Student: A phenylalanine sits on one of this target's helices, flanked by two arginines. The target is an integrase DNA-binding domain-containing protein from Rhodobacterales, possibly just one domain of it, and the binder is a nanobody.

Target: MATLNPNTHVLLDGEVKVYKRPNSKRWQATFKIDEHWIRISTGKRDLEEAKTVAREQYLDYRFRAKHDLTVVTKRFEDVAL

Starting nanobody: QVQLQESGGGLVQAGGSLRLSCAASGRTESLYAMAWFRQTPGKEREFVAAISLKTGDTLYADSVKGRLTISRGNAKNTVSLQMNVLKPDDTAVYYCAAKDYGRPFRFSYWGQGTQVTVSS

This is the structural model for those sequences.
Amino acid sequence: MATLNPNTHVLLDGEVKVYKRPNSKRWQATFKIDEHWIRISTGKRDLEEAKTVAREQYLDYRFRAKHDLTVVTKRFEDVAL
Amino acid sequence: QVQLQESGGGLVQAGGSLRLSCAASGRTESLYAMAWFRQTPGKEREFVAAISLKTGDTLYADSVKGRLTISRGNAKNTVSLQMNVLKPDDTAVYYCAAKDYGRPFRFSYWGQGTQVTVSS
Repeated sequence: MATLNPNTHVLLDGEVKVYKRPNSKRWQATFKIDEHWIRISTGKRDLEEAKTVAREQYLDYRFRAKHDLTVVTKRFEDVAL
Repeated sequence: QVQLQESGGGLVQAGGSLRLSCAASGRTESLYAMAWFRQTPGKEREFVAAISLKTGDTLYADSVKGRLTISRGNAKNTVSLQMNVLKPDDTAVYYCAAKDYGRPFRFSYWGQGTQVTVSS
């Protein structure tokens, strides 16, 4: 049986990576929103709690950013810089 | 200020299908996403699927991809969960949830849930 990498886990069909750095006790998450990579600390030592945080953060960035970006762009055009 | 009402739960045989629906009412203009979660007794709520109300973009838990489909319903601020090839392990209370952009980290509104029971 091939050894799995216990410090890296992917979620949501590969859209979110949850990982630990060497000598870190807390899980990090990374995902791409549009053309930008986002990296956050989940603040969690427990993997399942970290996955939950990562998933919720990804949902916020993905769904909220698209909505907010459209609204912000319209308001800048309306006000004129 | 937002109420969510689930419907469509029930008893179904393994291998069967069921369609859940959830309607949001009240001050819904700030809602941007709706989702389904499920919970069995003694376990934490499990994410199932989410959809953007603005774009129709979807996300699924790895455990349900290919069998469960979330979509926006015919009525405004309504979502559906089409559940196919049901298994006994899908037995749970299914909750509808919604996000508004004033509370970005958490789902702000929850329905009361609808029971889905899959018999073998």

How do they meet?

Tutor: All structures and outcomes here are model predictions, untested at the bench. Numbering runs sequentially along each chain, without an antibody scheme. The nanobody's Tyr32, Ala33, Ala50 and Ser52 surround that phenylalanine, the target's Phe63. The site also includes the target's acidic Glu56 and Asp60, basic Arg62, Arg64 and Lys66, and a loop bearing Leu12 and Asp13. Each mutant is compared with the template, the best nanobody so far.

Student: Take aspartate in place of Ala50 and leucine in place of Lys54, both in CDR2. Ala50 lies against the target's Leu59 and Phe63, and Lys54 against its His67.

Tutor: This mutant ranks far worse, and no reliable complex emerges. Burying a charge against two hydrophobic side chains is probably costly, though the other substitution may contribute.

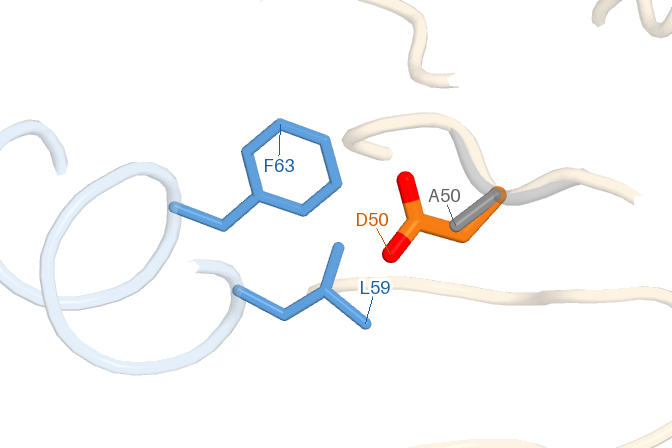
Aspartate in place of Ala50 near the target's Leu59 and Phe63, with the old side chain gray, the new one orange and target residues blue. Throughout, dashed lines are the polar contacts of just the one model drawn; the text follows the consensus of the predictions, so the two can differ.

Student: What about lysine in place of Tyr32, glutamine in place of Thr58 and asparagine in place of Tyr101? In CDR1, Tyr32 hydrogen-bonds to the target's Asp60 and touches Phe63 and Arg64. Thr58 grazes Arg62, while Tyr101 in CDR3 meets Arg64 and His67.

Tutor: Predicted affinity decreases sharply, leaving the placement uncertain. Lysine may cover Phe63 poorly and repel Arg64, but the three effects cannot be separated.

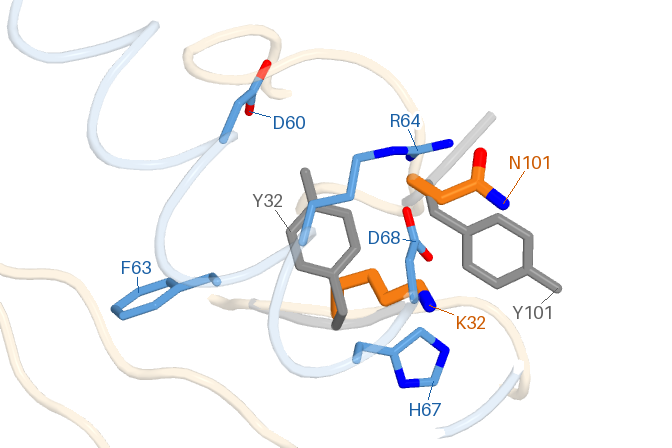
Lysine in place of Tyr32 and asparagine in place of Tyr101, with the target's Asp60, Phe63, Arg64 and His67.

Student: Consider lysine in place of Tyr101, arginine in place of Pro104 and glycine in place of Phe105. Tyr101 and Pro104 both contact the target's Arg64; Phe105 touches Gln57 and makes a backbone hydrogen bond to Asp60.

Tutor: The set is predicted to be harmless, with no real gain, so the template stays. Arg104 forms a salt bridge with the target's Asp60, but Lys101 gives up His67 and Gly105 hardly reaches anything. Gains and losses may cancel.

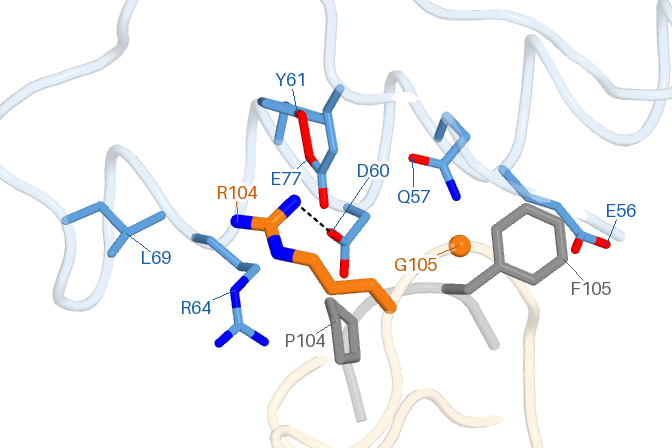
Arginine in place of Pro104 and glycine in place of Phe105, beside the target's Gln57, Asp60, Tyr61 and Arg64.

Student: And isoleucine in place of Asp100, a CDR3 residue that only brushes the target's Arg64?

Tutor: It ranks about level and is not kept. Isoleucine finds no lasting partner, and neighbouring Tyr101 loses its backbone bond to Arg64. This side chain seems peripheral.

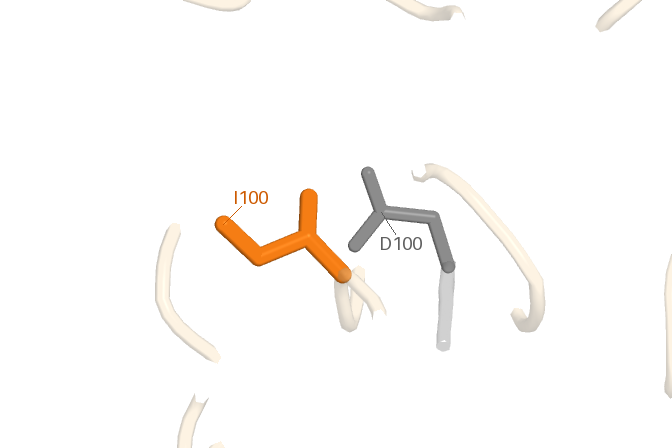
Isoleucine in place of Asp100, with no target residue near enough to draw.

Student: How does arginine in place of Pro104 fare alone? The proline rests on the target's Arg64.

Tutor: It is predicted to boost binding, and this mutant becomes the template. Arg104 pairs with the target's Asp60, which apparently outweighs the like charge of Arg64 nearby and a lost salt bridge from the binder's Lys99 to Glu56. So the lysine and glycine that accompanied it earlier probably carried a joint cost.

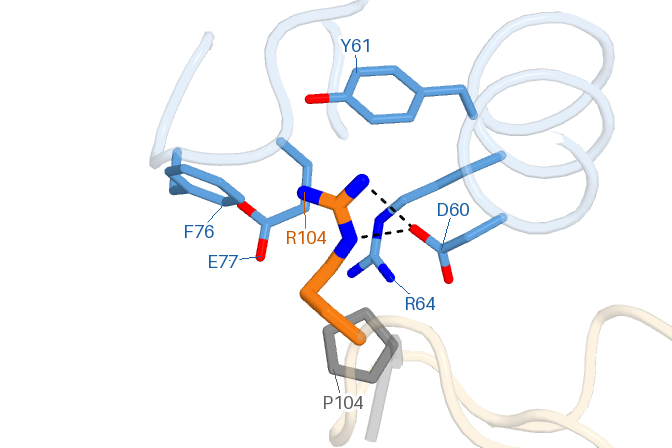
Arginine in place of Pro104, with the target's Asp60, Tyr61 and Arg64.

Student: Try proline in place of Ala33, which touches the target's Phe63, and lysine in place of Tyr101, currently contacting Arg64, His67 and Asp68.

Tutor: The pair is predicted to be very harmful, and the binding arrangement becomes doubtful. Lys101 appears in an earlier mutant without such damage, so suspicion leans toward proline distorting CDR1 beside Phe63.

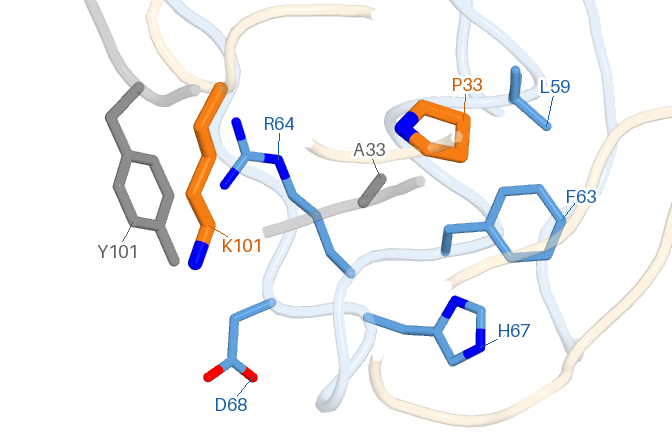
Proline in place of Ala33 and lysine in place of Tyr101, near the target's Phe63, Arg64 and His67.

Student: Suppose we have tyrosine in place of Leu59 and arginine in place of Phe105. The binder's Leu59, in CDR2, meets the target's Tyr58, Leu59 and Arg62; Phe105 covers Gln57, Asp60 and Tyr61.

Tutor: That ranks much worse, with no convincing fit. Tyrosine might crowd its patch, or arginine might sit poorly where a flat ring lay along the helix.

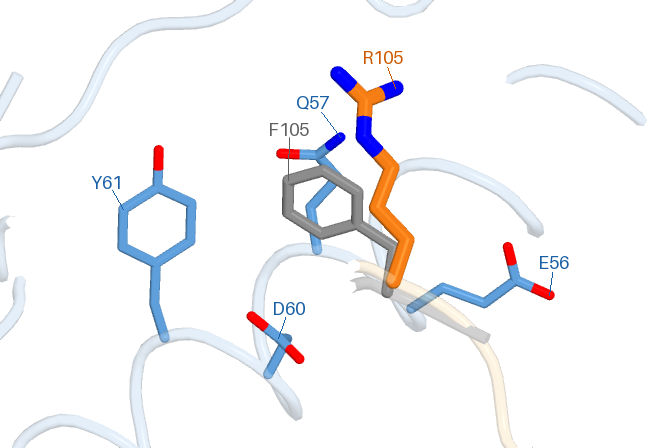
Arginine in place of Phe105, with the target's Glu56, Gln57, Asp60 and Tyr61.

Student: What of phenylalanine in place of Tyr32, isoleucine in place of Leu59 and arginine in place of Tyr101? On the target, Tyr32 contacts Asp60, Phe63, Arg64 and His67; the leucine meets Tyr58, Leu59 and Arg62; Tyr101 meets Arg64, His67 and Asp68.

Tutor: Predicted affinity increases, and all three enter the template. Phe32 loses the hydrogen bond to the target's Asp60 but still covers Phe63. Ile59 additionally reaches Leu12 and Phe63, while Arg101 keeps the bonds to Arg64 and His67. Broader hydrophobic contact may help, though no substitution earns individual credit.

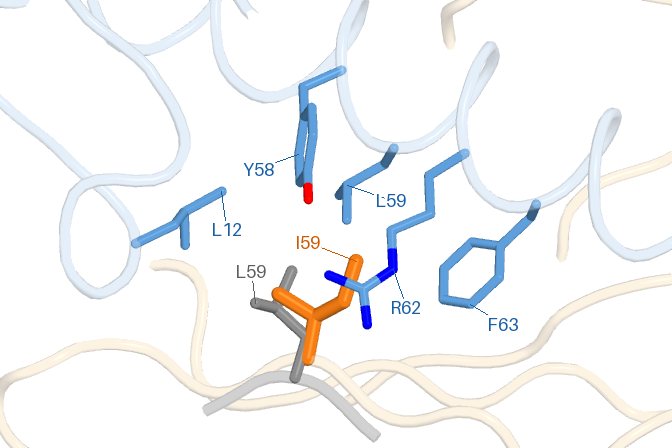
Isoleucine in place of the binder's Leu59, among the target's Leu12, Tyr58, Leu59, Arg62 and Phe63.

Student: Then valine in place of Ile59, on that same patch, and tyrosine in place of Arg104, the partner of the target's Asp60?

Tutor: Together they are predicted to be helpful, and both carry forward. Val59 keeps all of isoleucine's partners. Tyr104 gives up the salt bridge and lies against the target's Arg64 and Arg75, while the binder's Lys99 regains Glu56. Relief of charge repulsion or a neater fit at 59 could explain it.

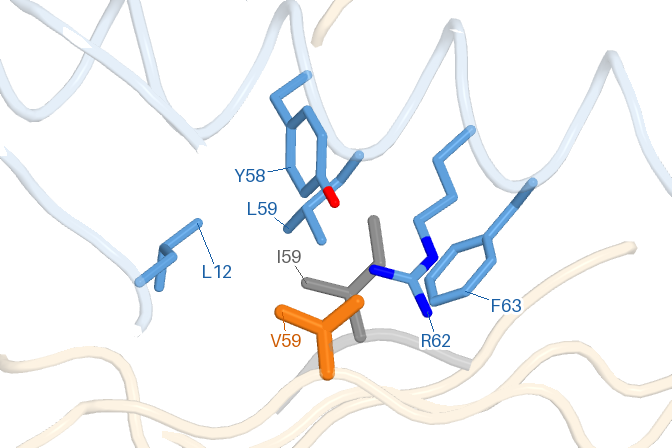
Valine in place of Ile59, with the target's Leu12, Tyr58, Leu59, Arg62 and Phe63.

Student: Take tyrosine in place of Phe32, aspartate in place of Lys54 and histidine in place of Phe107. Phe32 touches the target's Phe63, Arg64 and His67, Lys54 bonds to His67's backbone, and Phe107 in CDR3 rests on Glu56 and Leu59.

Tutor: These are predicted to diminish binding greatly. Tyr32 recovers its bond to the target's Asp60, but neither Asp54 nor His107 holds a stable contact. Since earlier templates carry Tyr32, those two losses look the likelier cause.

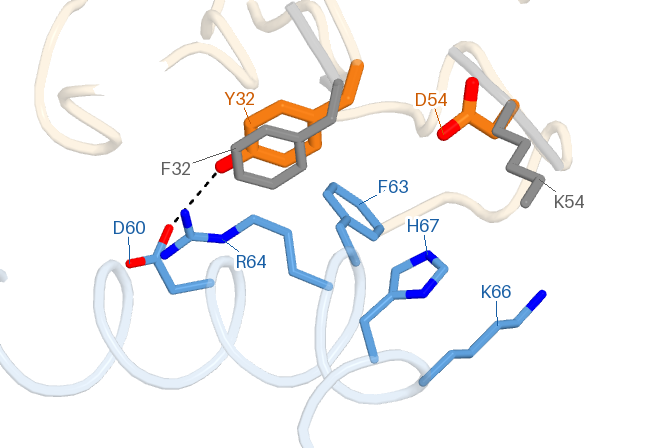
Tyrosine in place of Phe32 and aspartate in place of Lys54, near the target's Asp60, Phe63, Lys66 and His67.

Student: How about glycine in place of Ser52, which touches the target's Phe63 from CDR2, and arginine in place of Tyr104, which touches Arg64 and Arg75?

Tutor: Predicted affinity hardly moves, and the template stands. Gly52 only skims Phe63. Arg104 restores its bridge to the target's Asp60 while the binder's Lys99 loses Glu56, perhaps an even trade.

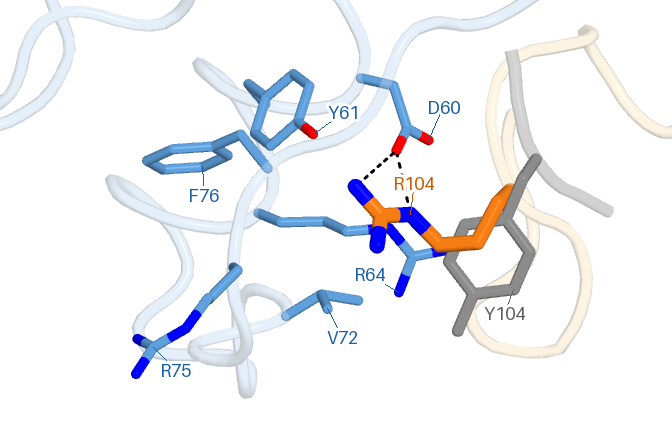
Arginine in place of Tyr104, with the target's Asp60, Arg64 and Arg75.

Student: Now repeat glycine in place of Ser52 and arginine in place of Tyr104, adding methionine in place of Ala50, which touches the target's Phe63.

Tutor: This one ranks better and becomes the template. Met50 reaches the target's Leu59 as well as Phe63. As the only difference from the previous mutant, it earns the credit, at least alongside Gly52 and Arg104. Its flexible, nonpolar chain probably fills space that alanine leaves empty.

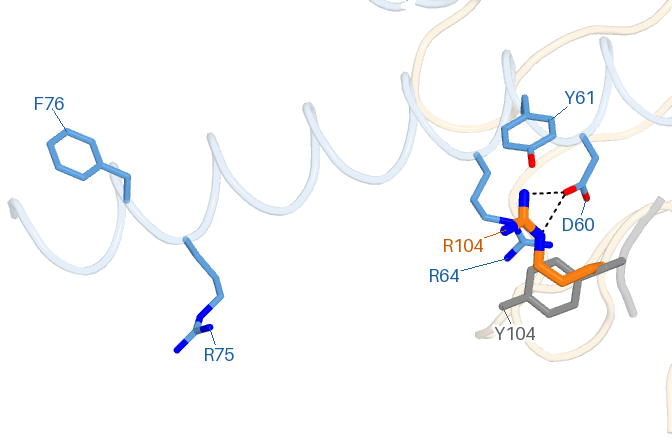
Arginine in place of Tyr104, beside the target's Asp60, Tyr61, Arg64 and Arg75.

Student: Consider leucine in place of Asp57 and arginine in place of Phe105. Asp57, in CDR2, forms a salt bridge with the target's Arg62 and touches Phe63 and Lys66; Phe105 spans Glu56, Gln57, Asp60 and Tyr61.

Tutor: A steep decrease in predicted affinity follows, and the nanobody shifts. Leu57 still touches Phe63 and Lys66 but cannot pair with Arg62, and Arg105 has no consistent partner. The binder's framework also loses contacts with the target's Leu12. Two anchors seem to go at once.

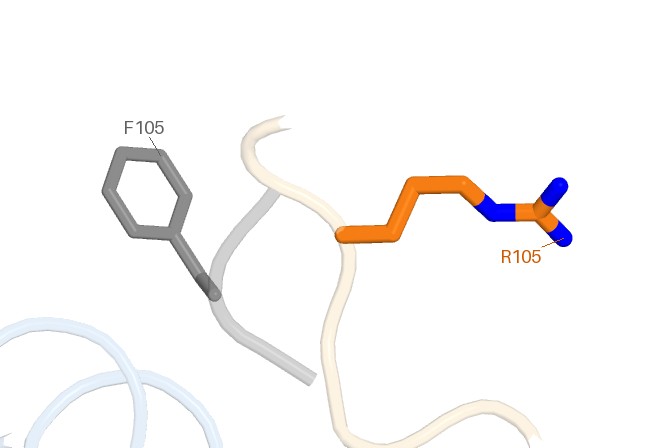
Arginine in place of Phe105, with no target residue close enough to show.

Student: And tyrosine in place of Gly52, which skims the target's Phe63, with histidine in place of Asp57, the partner of Arg62?

Tutor: The mutant ranks far worse and lacks a dependable orientation. A large ring may collide with Phe63, and histidine cannot supply the negative charge.

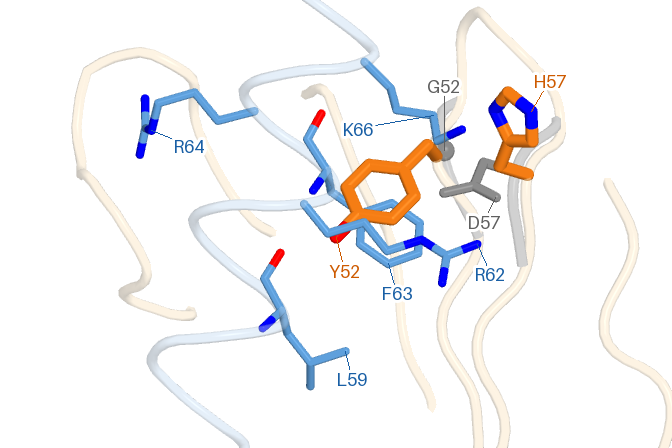
Tyrosine in place of Gly52 and histidine in place of Asp57, near the target's Arg62, Phe63 and Lys66.

Student: What about tryptophan in place of Phe32, lysine in place of Val59 and isoleucine in place of Phe105? The first two both touch the target's Phe63, Val59 also meets its Leu12, Leu59 and Arg62, and Phe105 lies over Asp60 and Tyr61.

Tutor: They are predicted to be severely harmful, with no trustworthy complex. Lysine among leucines and beside an arginine is a plausible culprit, though either other change could matter.

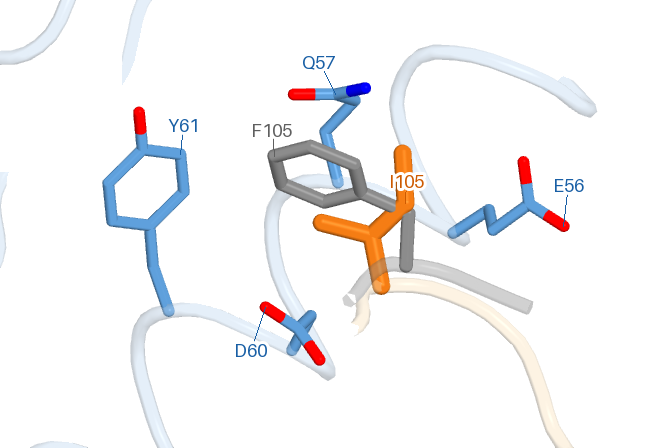
Isoleucine in place of Phe105, with the target's Glu56, Gln57, Asp60 and Tyr61.

Student: Try histidine in place of Met50, phenylalanine in place of Asp57 and methionine in place of Phe105. These positions contact the target's Leu59 and Phe63, its Arg62, and its Asp60 and Tyr61, respectively.

Tutor: Predicted affinity decreases markedly, and the fit is unresolved. A polar ring enters the hydrophobic centre just as a salt bridge and an aromatic contact are removed; any could be responsible.

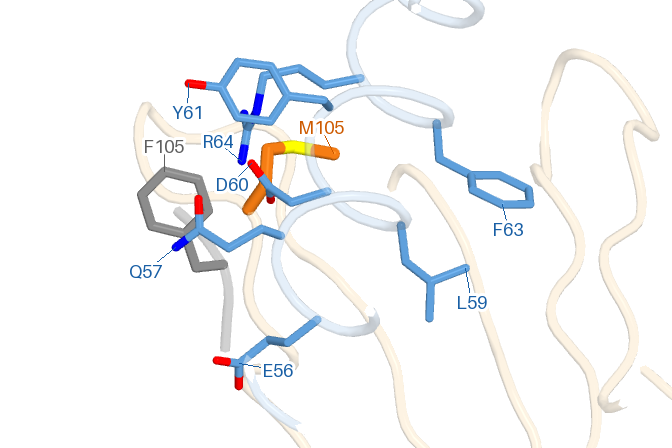
Methionine in place of Phe105, near the target's Glu56, Gln57, Asp60 and Tyr61.

Student: Suppose tyrosine in place of Asp57, valine in place of Phe105 and aspartate in place of Arg106. Asp57 pairs with the target's Arg62, Phe105 covers the stretch around Asp60, and Arg106 grazes Glu56.

Tutor: That is predicted to diminish binding heavily, leaving no clear docking position. Besides the missing Arg62 partner, Asp106 could be repelled by the target's Glu56.

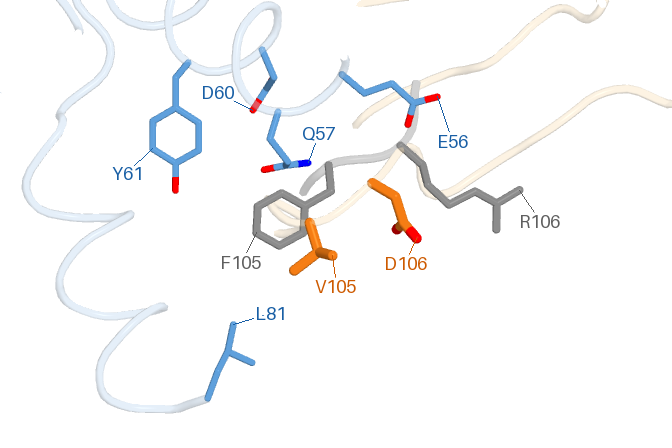
Valine in place of Phe105 and aspartate in place of Arg106, with the target's Glu56, Gln57, Asp60 and Tyr61.

Student: Take glutamine in place of Asp57, arginine in place of Lys99 and serine in place of Arg104. Asp57 bridges to the target's Arg62, and both CDR3 residues bridge to its Asp60.

Tutor: It ranks much worse, without a credible placement. Glutamine and serine each remove a charge pairing, and the bulkier Arg99 may not reproduce lysine's geometry.

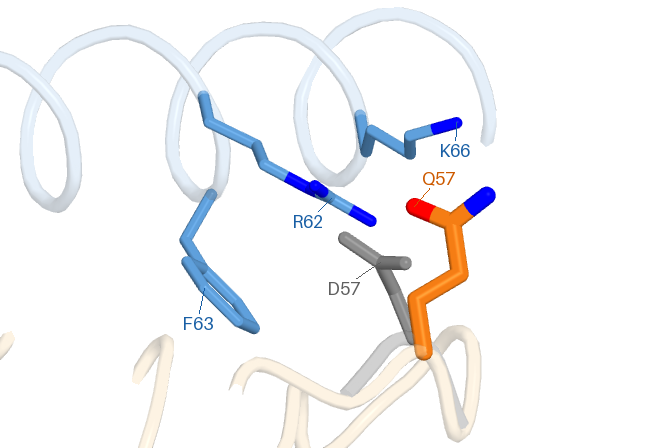
Glutamine in place of Asp57, beside the target's Arg62, Phe63 and Lys66.

Student: Which design is best overall?

Tutor: The template carrying Phe32, Met50, Gly52, Val59, Arg101 and Arg104. It ranks far better than the start, and its interface is predicted with confidence.

Final nanobody: QVQLQESGGGLVQAGGSLRLSCAASGRTESLFAMAWFRQTPGKEREFVAMIGLKTGDTVYADSVKGRLTISRGNAKNTVSLQMNVLKPDDTAVYYCAAKDRGRRFRFSYWGQGTQVTVSS

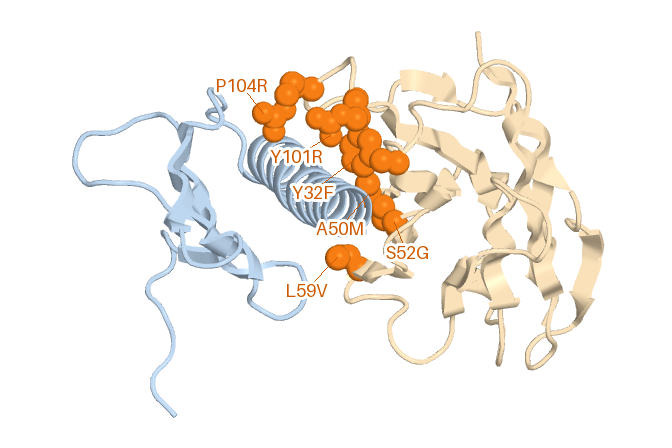
The whole final complex, with the target pale blue, the binder pale orange and side chains that differ from the start as orange spheres.

Student: So what does this target want from a binder?

Tutor: The predictions favor nonpolar cover for the target's Phe63, Leu59 and Leu12: phenylalanine at binder position 32, alanine at 33, methionine at 50 and a compact branched residue at 59, with 52 kept small.

Around that core, they favor matched charges. The binder's Asp57 pairs with Arg62, its Lys65 with Asp13, and its Lys99 and Arg104 with Asp60, although tyrosine also serves at 104. Binder Lys54 and Arg101 rest against His67, and Phe105 lies along the helix.

They disfavor charged or polar groups at 50, charge or bulk at 59, and proline at 33. Every mutant lacking Asp57 ranks far worse, as does every replacement of Phe105 except the one with glycine. All these cautions come from combined substitutions, so the blame on any one position remains an inference.